# Side-chain changes in a minibinder against an outer-membrane lipoprotein carrier protein

The starting design was a helical, 79-residue minibinder against the outer-membrane lipoprotein carrier protein of Methylophilaceae. All structures and binding effects described here were computed, not measured.

Target: MRFLAVATMVVALMVPWSVRADGVESLKAFFKSTSAMRAHFRQVVTDAQGNKVQEVEGHMQLQRPGKFRWDYNKPYVQQIVGDGEKVWLYDPDLNQLTVRPMSKAIGSSPASLLAGAQDAERNFTLTTVIRSDGLAWAQAVPKAEDSGFDKVLLGFKGDELQKMELHDSFGHVTSIQFSQLQRNPAIANSSFQFVVPAGADVVGE

Starting design: MSSKEERIKFLEELLEDKKEYERFYRKGSDSALFGFSIKDFLKIYYGIDEDDAEELEKAFYEPDSEILRKMLKELKEEE

The two are predicted to dock like this:
Amino acid sequence: MRFLAVATMVVALMVPWSVRADGVESLKAFFKSTSAMRAHFRQVVTDAQGNKVQEVEGHMQLQRPGKFRWDYNKPYVQQIVGDGEKVWLYDPDLNQLTVRPMSKAIGSSPASLLAGAQDAERNFTLTTVIRSDGLAWAQAVPKAEDSGFDKVLLGFKGDELQKMELHDSFGHVTSIQFSQLQRNPAIANSSFQFVVPAGADVVGE
Amino acid sequence: MSSKEERIKFLEELLEDKKEYERFYRKGSDSALFGFSIKDFLKIYYGIDEDDAEELEKAFYEPDSEILRKMLKELKEEE
């Protein structure tokens, strides 16, 4: 009697359920696939007791490395611009401008994971976090001790950034949700050039 | 460098004017993503040294700003 039990195709069907839920792999895929991004954002800050202490929305653009623009629009106006050499923070209500060298500002900051050089992730210890919201979450803990925050969490749908959380050393959480996302748009360099307003009170390094 | 008078005025505004406290807080919290902390603004804008700026930064996150009141009292008594 010949044995014809074919060692069957079952092996081909068992590949690769684990990849869908890995937030660290999503973060790495985001770095590979996304060199520029444009989005609307909504930001909420909660204090250590869980109370909402701030809510604002606006628009953002970034282009790696080191170019970004965050326009806070409602209920208050603020602009944060990185031109590749400096970071400009503008408060139009006070006509006040704060300027820092990019090397001092962006370093191991959360923004380095969005707009930093390709290897910015090396400044962080990365772990996958499981949540019940259907996103793939990566936790990034800065390796530098005096970073000013405990961790940042990045929530992905595939390789597309959907949410971000900054957990500071004082128990405050800044939660950001992105929408209307455009990946790799053509962005004019002038979008990242800050023009100093007439009469601005300039403070900086 | 901030003068003693500028530091006293700043601390008084934080204690007395909720709108100015909220403006300074949101400036620090929004810019933290980009490597600006409340401590950085204290040092850059008011010329406060590192150790005092660290202590004052903690006061922004405390529900009762006893640290702010103590620092203000000490600054006024330095004369």

The binder laid its second helix across the target's strands, with Leu33 and Phe34 in a hydrophobic pocket around target Trp70 and Ala111. Its next loop and third helix lay near target Arg100 and Val203, and its fourth helix touched target Phe170.

## 1. Mutant D30N/A32R/F41L

Binder Asp30 had hydrogen-bonded to target Gln43, Tyr76 and Gln78, Ala32 had grazed target Leu166, and Phe41 had rested on target Leu89 and Thr98. Predicted affinity was higher, and the changes were kept. Asn30 preserved those three bonds, while Leu41 made little contact. Arg32 reached target Asp168 and the Gly148 backbone, adding a salt bridge and hydrogen bond that may have helped.

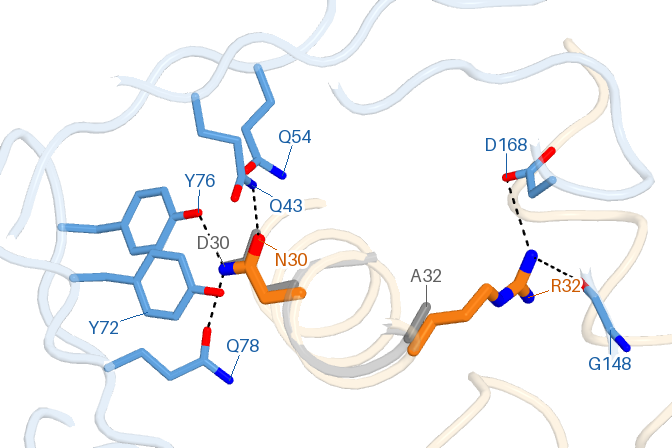
D30N and A32R near target Gln43, Gln78 and Asp168, with old side chains gray, new ones orange and target residues blue. In every panel, a dashed line is a polar contact in that particular model; a bond that most other predictions lack is treated as absent in the text.

## 2. Mutant K27D/L33I/D40M

Binder Lys27 had bonded to target Gln96, Leu33 had touched target Pro110 and Leu166, and Asp40 had paired with target Arg100. This mutant had lower predicted affinity than mutant 1. Asp27 faced a like charge in target Asp91, Ile33 shifted toward target Ala111, and neutral Met40 lost the salt bridge, suggesting poorer charge matching.

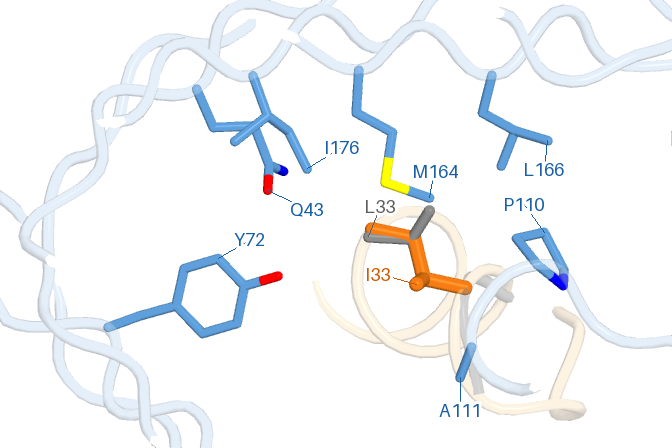
L33I near target Pro110, Ala111 and Leu166.

## 3. Mutant R23L/F36M/E57D

Binder Arg23 had formed salt bridges with target Asp91 and Asp93, Phe36 had covered target Val87 and Arg100, and Glu57 had met target Phe170. Predicted affinity fell. Met36 touched more of the target, but Leu23 could not pair with the aspartates and the shorter Asp57 scarcely reached Phe170, losses that perhaps outweighed the gain.

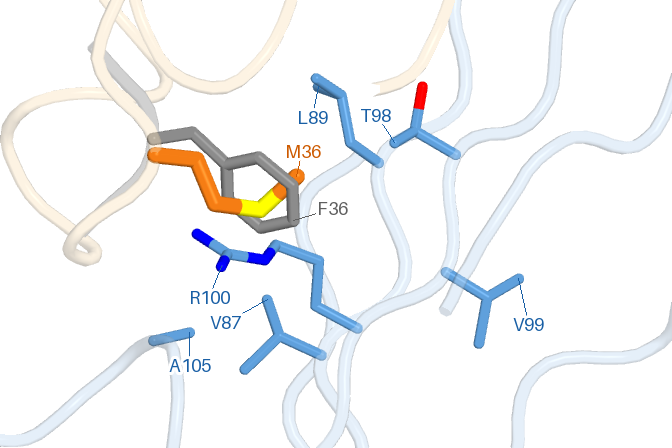
F36M near target Val87, Leu89 and Arg100.

## 4. Mutant R32L/L33W/G35K/E57F

Binder Arg32 had engaged target Asp168, Leu33 target Pro110, the Gly35 backbone target Arg100, and Glu57 target Phe170. Predicted affinity was far lower. No reliable binding arrangement emerged, so contacts could not explain the result, although tryptophan may have been too bulky for the pocket.

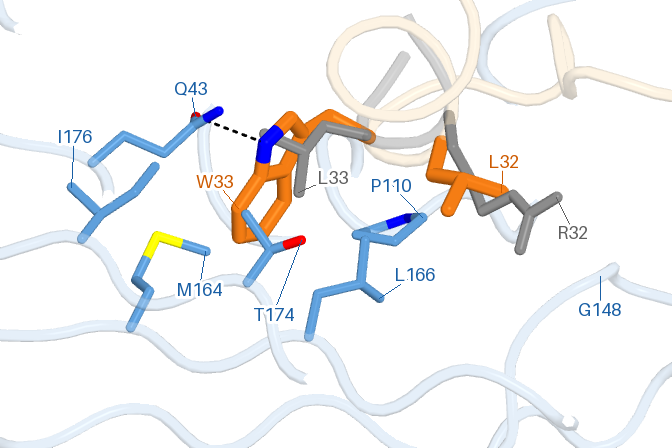
L33W and R32L near target Pro110, Met164 and Leu166.

## 5. Mutant K27Q/R32I/K58E/F60Y

Binder Lys27 had bonded to target Gln96 and Arg32 to target Gly148 and Asp168. Lys58 had brushed target Phe170, and Phe60 had lacked stable contacts. The changes lowered predicted affinity sharply. Gln27 only skimmed the surface, Ile32 lay against target Phe149 and Leu166, and Glu58 and Tyr60 stayed clear. Lost polar contacts, including binder Arg23's bridge to target Asp91, may have contributed.

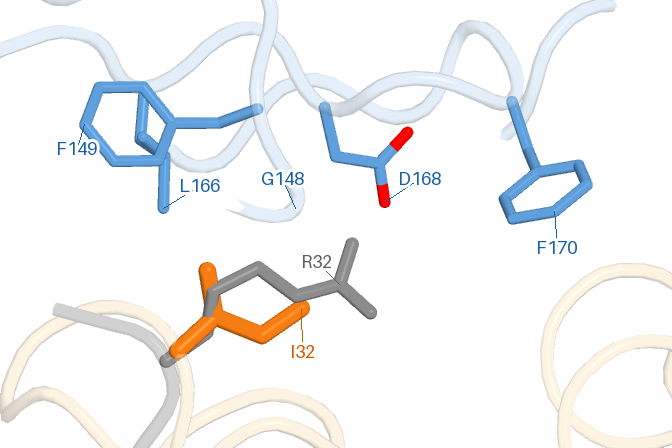
R32I near target Phe149, Leu166 and Asp168.

## 6. Mutant R23Y/R32I/I44E

Binder Arg23 and Arg32 had paired with target aspartates, and Ile44 had lain on target Val203 to Glu205. Predicted affinity was lower than for mutant 1. Tyr23 and Ile32 offered only packing, while Glu44 left the target's tail to pair with its Arg100. That new bridge apparently did not cover the losses.

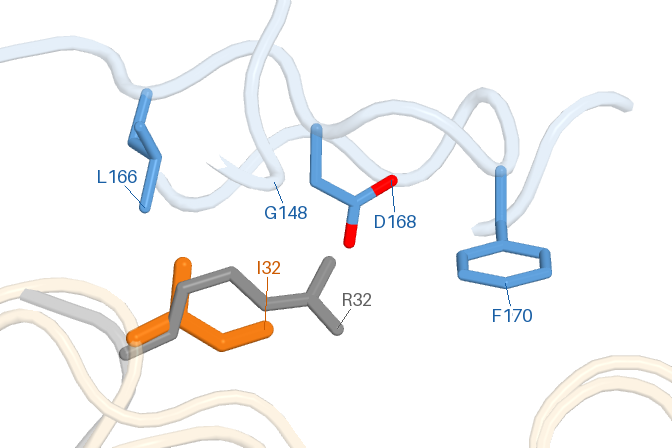
R32I near target Gly148, Leu166 and Asp168.

## 7. Mutant L33F/F36I/Y45N/L56I

Binder Leu33 had touched target Pro110 and Leu166, Phe36 target Val87 and Arg100, and Tyr45 target Gln96, Asp201 and Val203. Leu56 had made no lasting contact. Predicted affinity rose, making this the best design so far. Phe33 reached target Trp70, Pro110, Ala111, Leu114, Met164 and Ile176. Ile36 added target Leu89 and Ala105, Asn45 bonded to target Gln96 and Thr98, and Ile56 stayed away. Fuller hydrophobic packing was a plausible reason, though no change was tested alone.

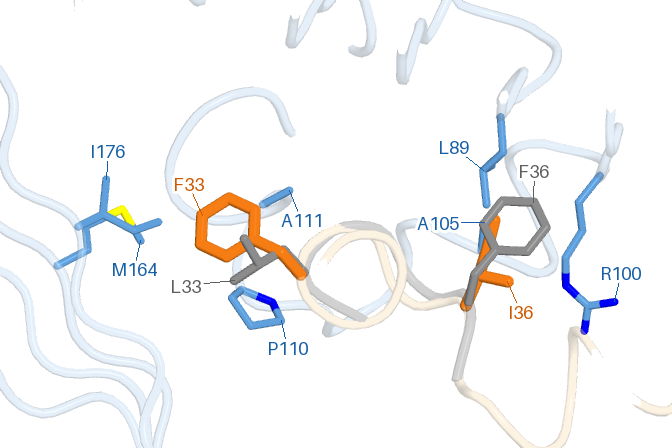
L33F and F36I near target Ala105, Pro110 and Met164.

## 8. Mutant R32E/F33Y/Y46R/K58V

Binder Arg32 had bonded to target Gly148, Phe33 had filled the pocket, Tyr46 had grazed target Gln96, and Lys58 had touched target Phe170. Predicted affinity was about the same, so mutant 7 was retained. Tyr33 hydrogen-bonded to the backbone of target Leu166 and Thr174, possibly offsetting repulsion between Glu32 and target Asp168. Val58 still touched Phe170, whereas Arg46 had no regular partner.

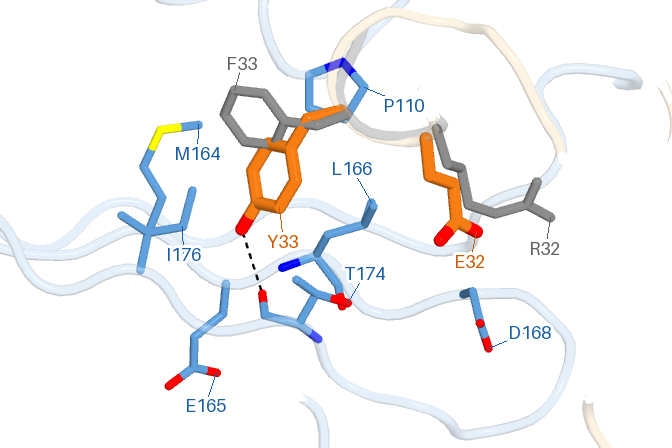
F33Y and R32E near target Leu166, Asp168 and Thr174.

## 9. Mutant K18P/S31A/S65I

Of these binder residues, only Ser31 had consistently touched the target, at Leu89. The mutant left predicted affinity essentially unchanged and was not kept. Ala31 made the same contact and Pro18 and Ile65 remained off the interface, consistent with a neutral result.

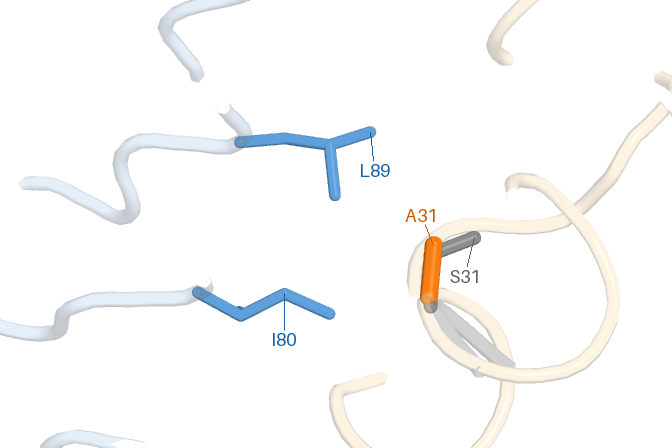
S31A near target Ile80 and Leu89.

## 10. Mutant I36L/D40E/I44E

Binder Ile36 had contacted target Val87, Leu89, Arg100 and Ala105, Asp40 had paired with target Arg100, and Ile44 had covered target Thr98, Arg100 and Val203. Predicted affinity dropped below that of mutant 7. Glu40 preserved the salt bridge, but Leu36 and Glu44 touched only Arg100, pointing to lost hydrophobic packing.

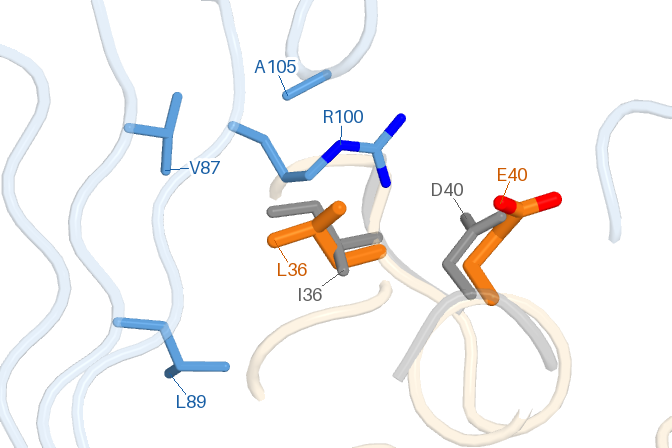
I36L and D40E near target Val87, Arg100 and Ala105.

## 11. Mutant N30K/R32M/F60Y

Binder Asn30 had bonded to target Gln43, Tyr76 and Gln78, Arg32 had bonded to target Gly148, and Phe60 had sat outside the interface. The result was lower predicted affinity. Lys30 kept only the Gln78 bond, Met32 merely leaned on target Leu166 and Asp168, and Tyr60 remained outside. The long lysine probably suited this polar site less well than a compact amide.

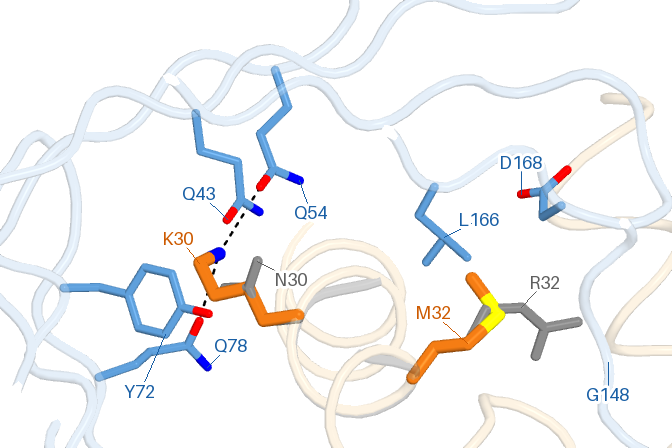
N30K and R32M near target Gln43, Gln78 and Asp168.

## 12. Mutant L14I/K18P/S31A

Binder Leu14 and Lys18 had lacked persistent target contacts, and Ser31 had rested on target Leu89. Predicted affinity was higher than for mutant 7, and these changes were carried forward. Ile14 and Pro18 stayed off the target, and Ala31 only brushed target Ile80 and Leu89, so contacts did not explain the gain. Comparison with mutant 9 suggested an indirect effect of L14I, or of retaining binder Ser65.

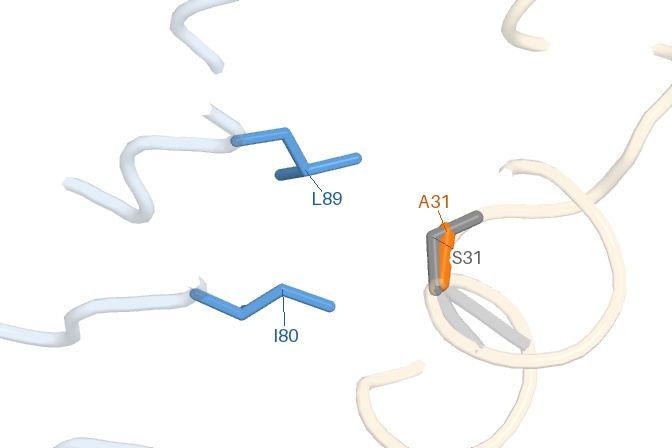
S31A beside target Ile80 and Leu89.

## 13. Mutant R23Y/D40E/N45Y/S65D

Binder Arg23 had paired with target Asp91 and Asp93, Asp40 with target Arg100, and Asn45 had bonded to target Thr98. Ser65 had no stable partner. Relative to mutant 12, predicted affinity was lower. Glu40 kept its bridge, Tyr45 added target Gln96 and Val203, and Asp65 stayed clear. Tyr23 replaced the arginine's salt bridges with a hydrogen bond to target Asp91, possibly a costly exchange.

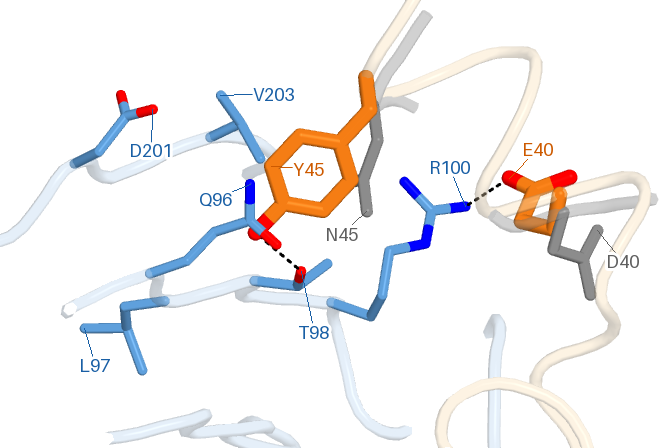
N45Y and D40E near target Gln96, Thr98 and Arg100.

## 14. Mutant F34L/I36V/D40E

Binder Phe34 had nestled against target Phe68, Trp70, Ile80 and Ala111, Ile36 against target Val87, Arg100 and Ala105, and Asp40 against target Arg100. A large fall in predicted affinity followed. Leu34 lost Trp70, Ala111 and a backbone bond to target Ile106, and Val36 hardly reached the target, although Glu40 kept its bridge. The smaller side chains probably left the hydrophobic surface underfilled.

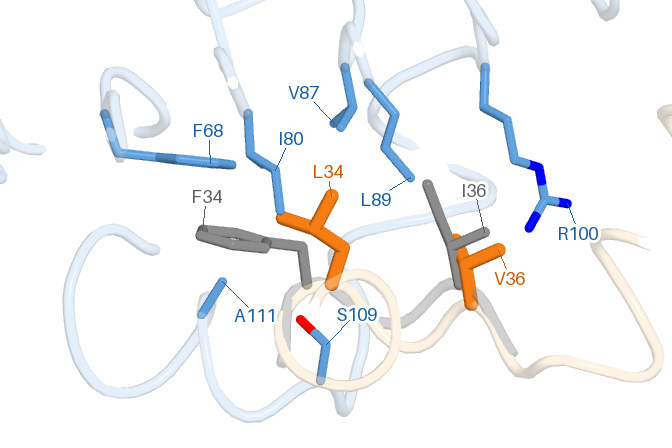
F34L and I36V near target Phe68, Ile80 and Val87.

## 15. Mutant Y25T/F33D/N45W

Binder Tyr25 had touched target Val45, Val53 and His172, Phe33 had occupied the pocket, and Asn45 had bonded to target Thr98. Predicted affinity decreased. Trp45 gained contacts, but Thr25 lost hold of the target and Asp33 kept only target Leu166 and a backbone bond to Ala111. Placing a charge among hydrophobic residues was probably unfavorable.

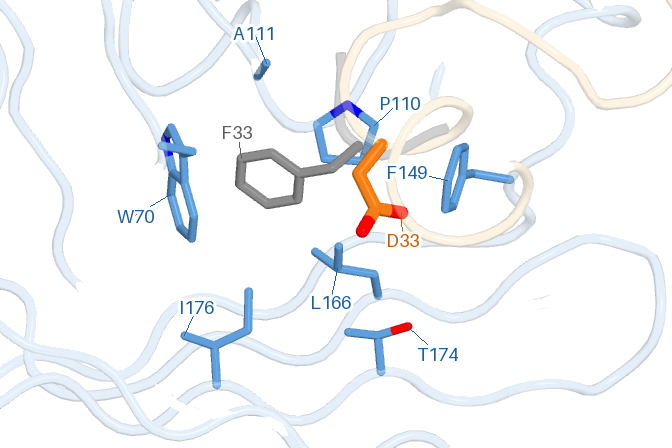
F33D near target Trp70, Ala111 and Leu166.

## 16. Mutant R23Y/I44E/N45Y

Binder Arg23 had bridged target Asp91 and Asp93, Ile44 had covered target Thr98, Arg100 and Val203, and Asn45 had bonded to target Thr98. Predicted affinity was much lower. Tyr23 bonded to Asp91, Tyr45 to the target's Val99 backbone, and Glu44 paired with Arg100. The steeper fall than in mutant 13, which shared both tyrosines, hinted that losing Ile44's packing mattered.

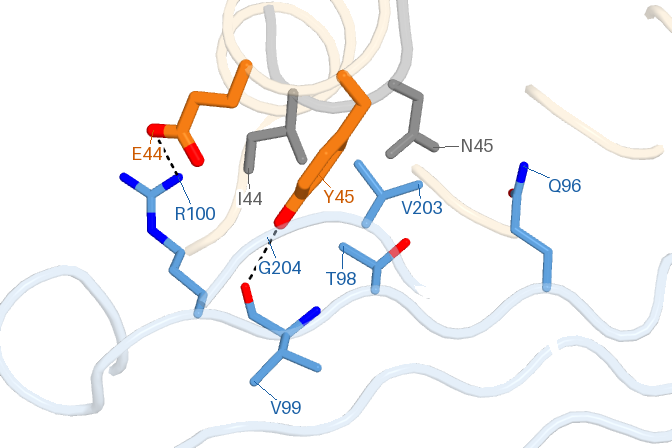
N45Y and I44E near target Val99, Arg100 and Val203.

## 17. Mutant K27F/I36F/Y61R

Binder Lys27 had bonded to target Gln96, Ile36 had touched target Val87, Arg100 and Ala105, and Tyr61 had lain on target Phe170 and His172. Predicted affinity fell far below that of mutant 12. Phe27 packed broadly without the hydrogen bond, Phe36 added target Leu89, and Arg61 lost His172. The added bulk may have disturbed the fit, since binder Phe33 and Phe34 also lost contacts.

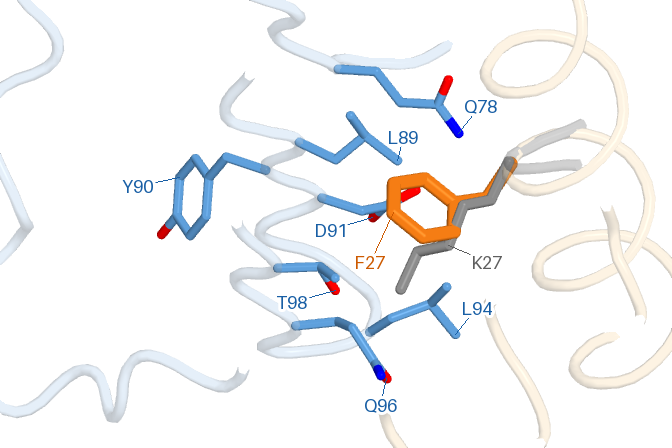
K27F near target Leu89, Asp91 and Gln96.

## The final design and what the target favors

Mutant 12 was the best overall, combining its changes with those of mutants 1 and 7. Its predicted affinity was far higher than the starting design's, and its interface was modelled with confidence.

Final design: MSSKEERIKFLEEILEDPKEYERFYRKGSNARFFGISIKDLLKINYGIDEDDAEEIEKAFYEPDSEILRKMLKELKEEE

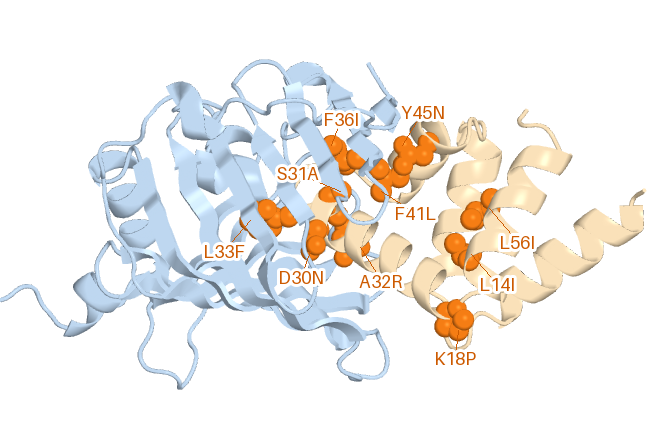
The whole final complex, with the target pale blue, the binder pale orange and side chains that differ from the start as orange spheres.

Although changes were always tested in groups, the predictions favored a hydrophobic center: aromatic rings at binder positions 33 and 34 in the pocket around target Trp70, and isoleucines at 36 and 44 by target Val87 and Val203. Around it, they favored Arg23 facing target Asp91 and Asp93, Lys27 by target Gln96, Asn30 by target Gln43 and Gln78, Asp40 opposite target Arg100, and Asn45 by target Thr98. Binder Tyr25 and Tyr61 covered target His172. Binder Arg32 suited target Asp168 but appeared replaceable in a mutant carrying Tyr33.

The predictions argued against aspartate or tryptophan at binder position 33, shrinking 34 and 36 together, glutamate at 44, and giving up the positive charge at 23 or 27. Extra contacts from large rings at 27 or 45 were not enough to raise predicted affinity in the mutants that carried them.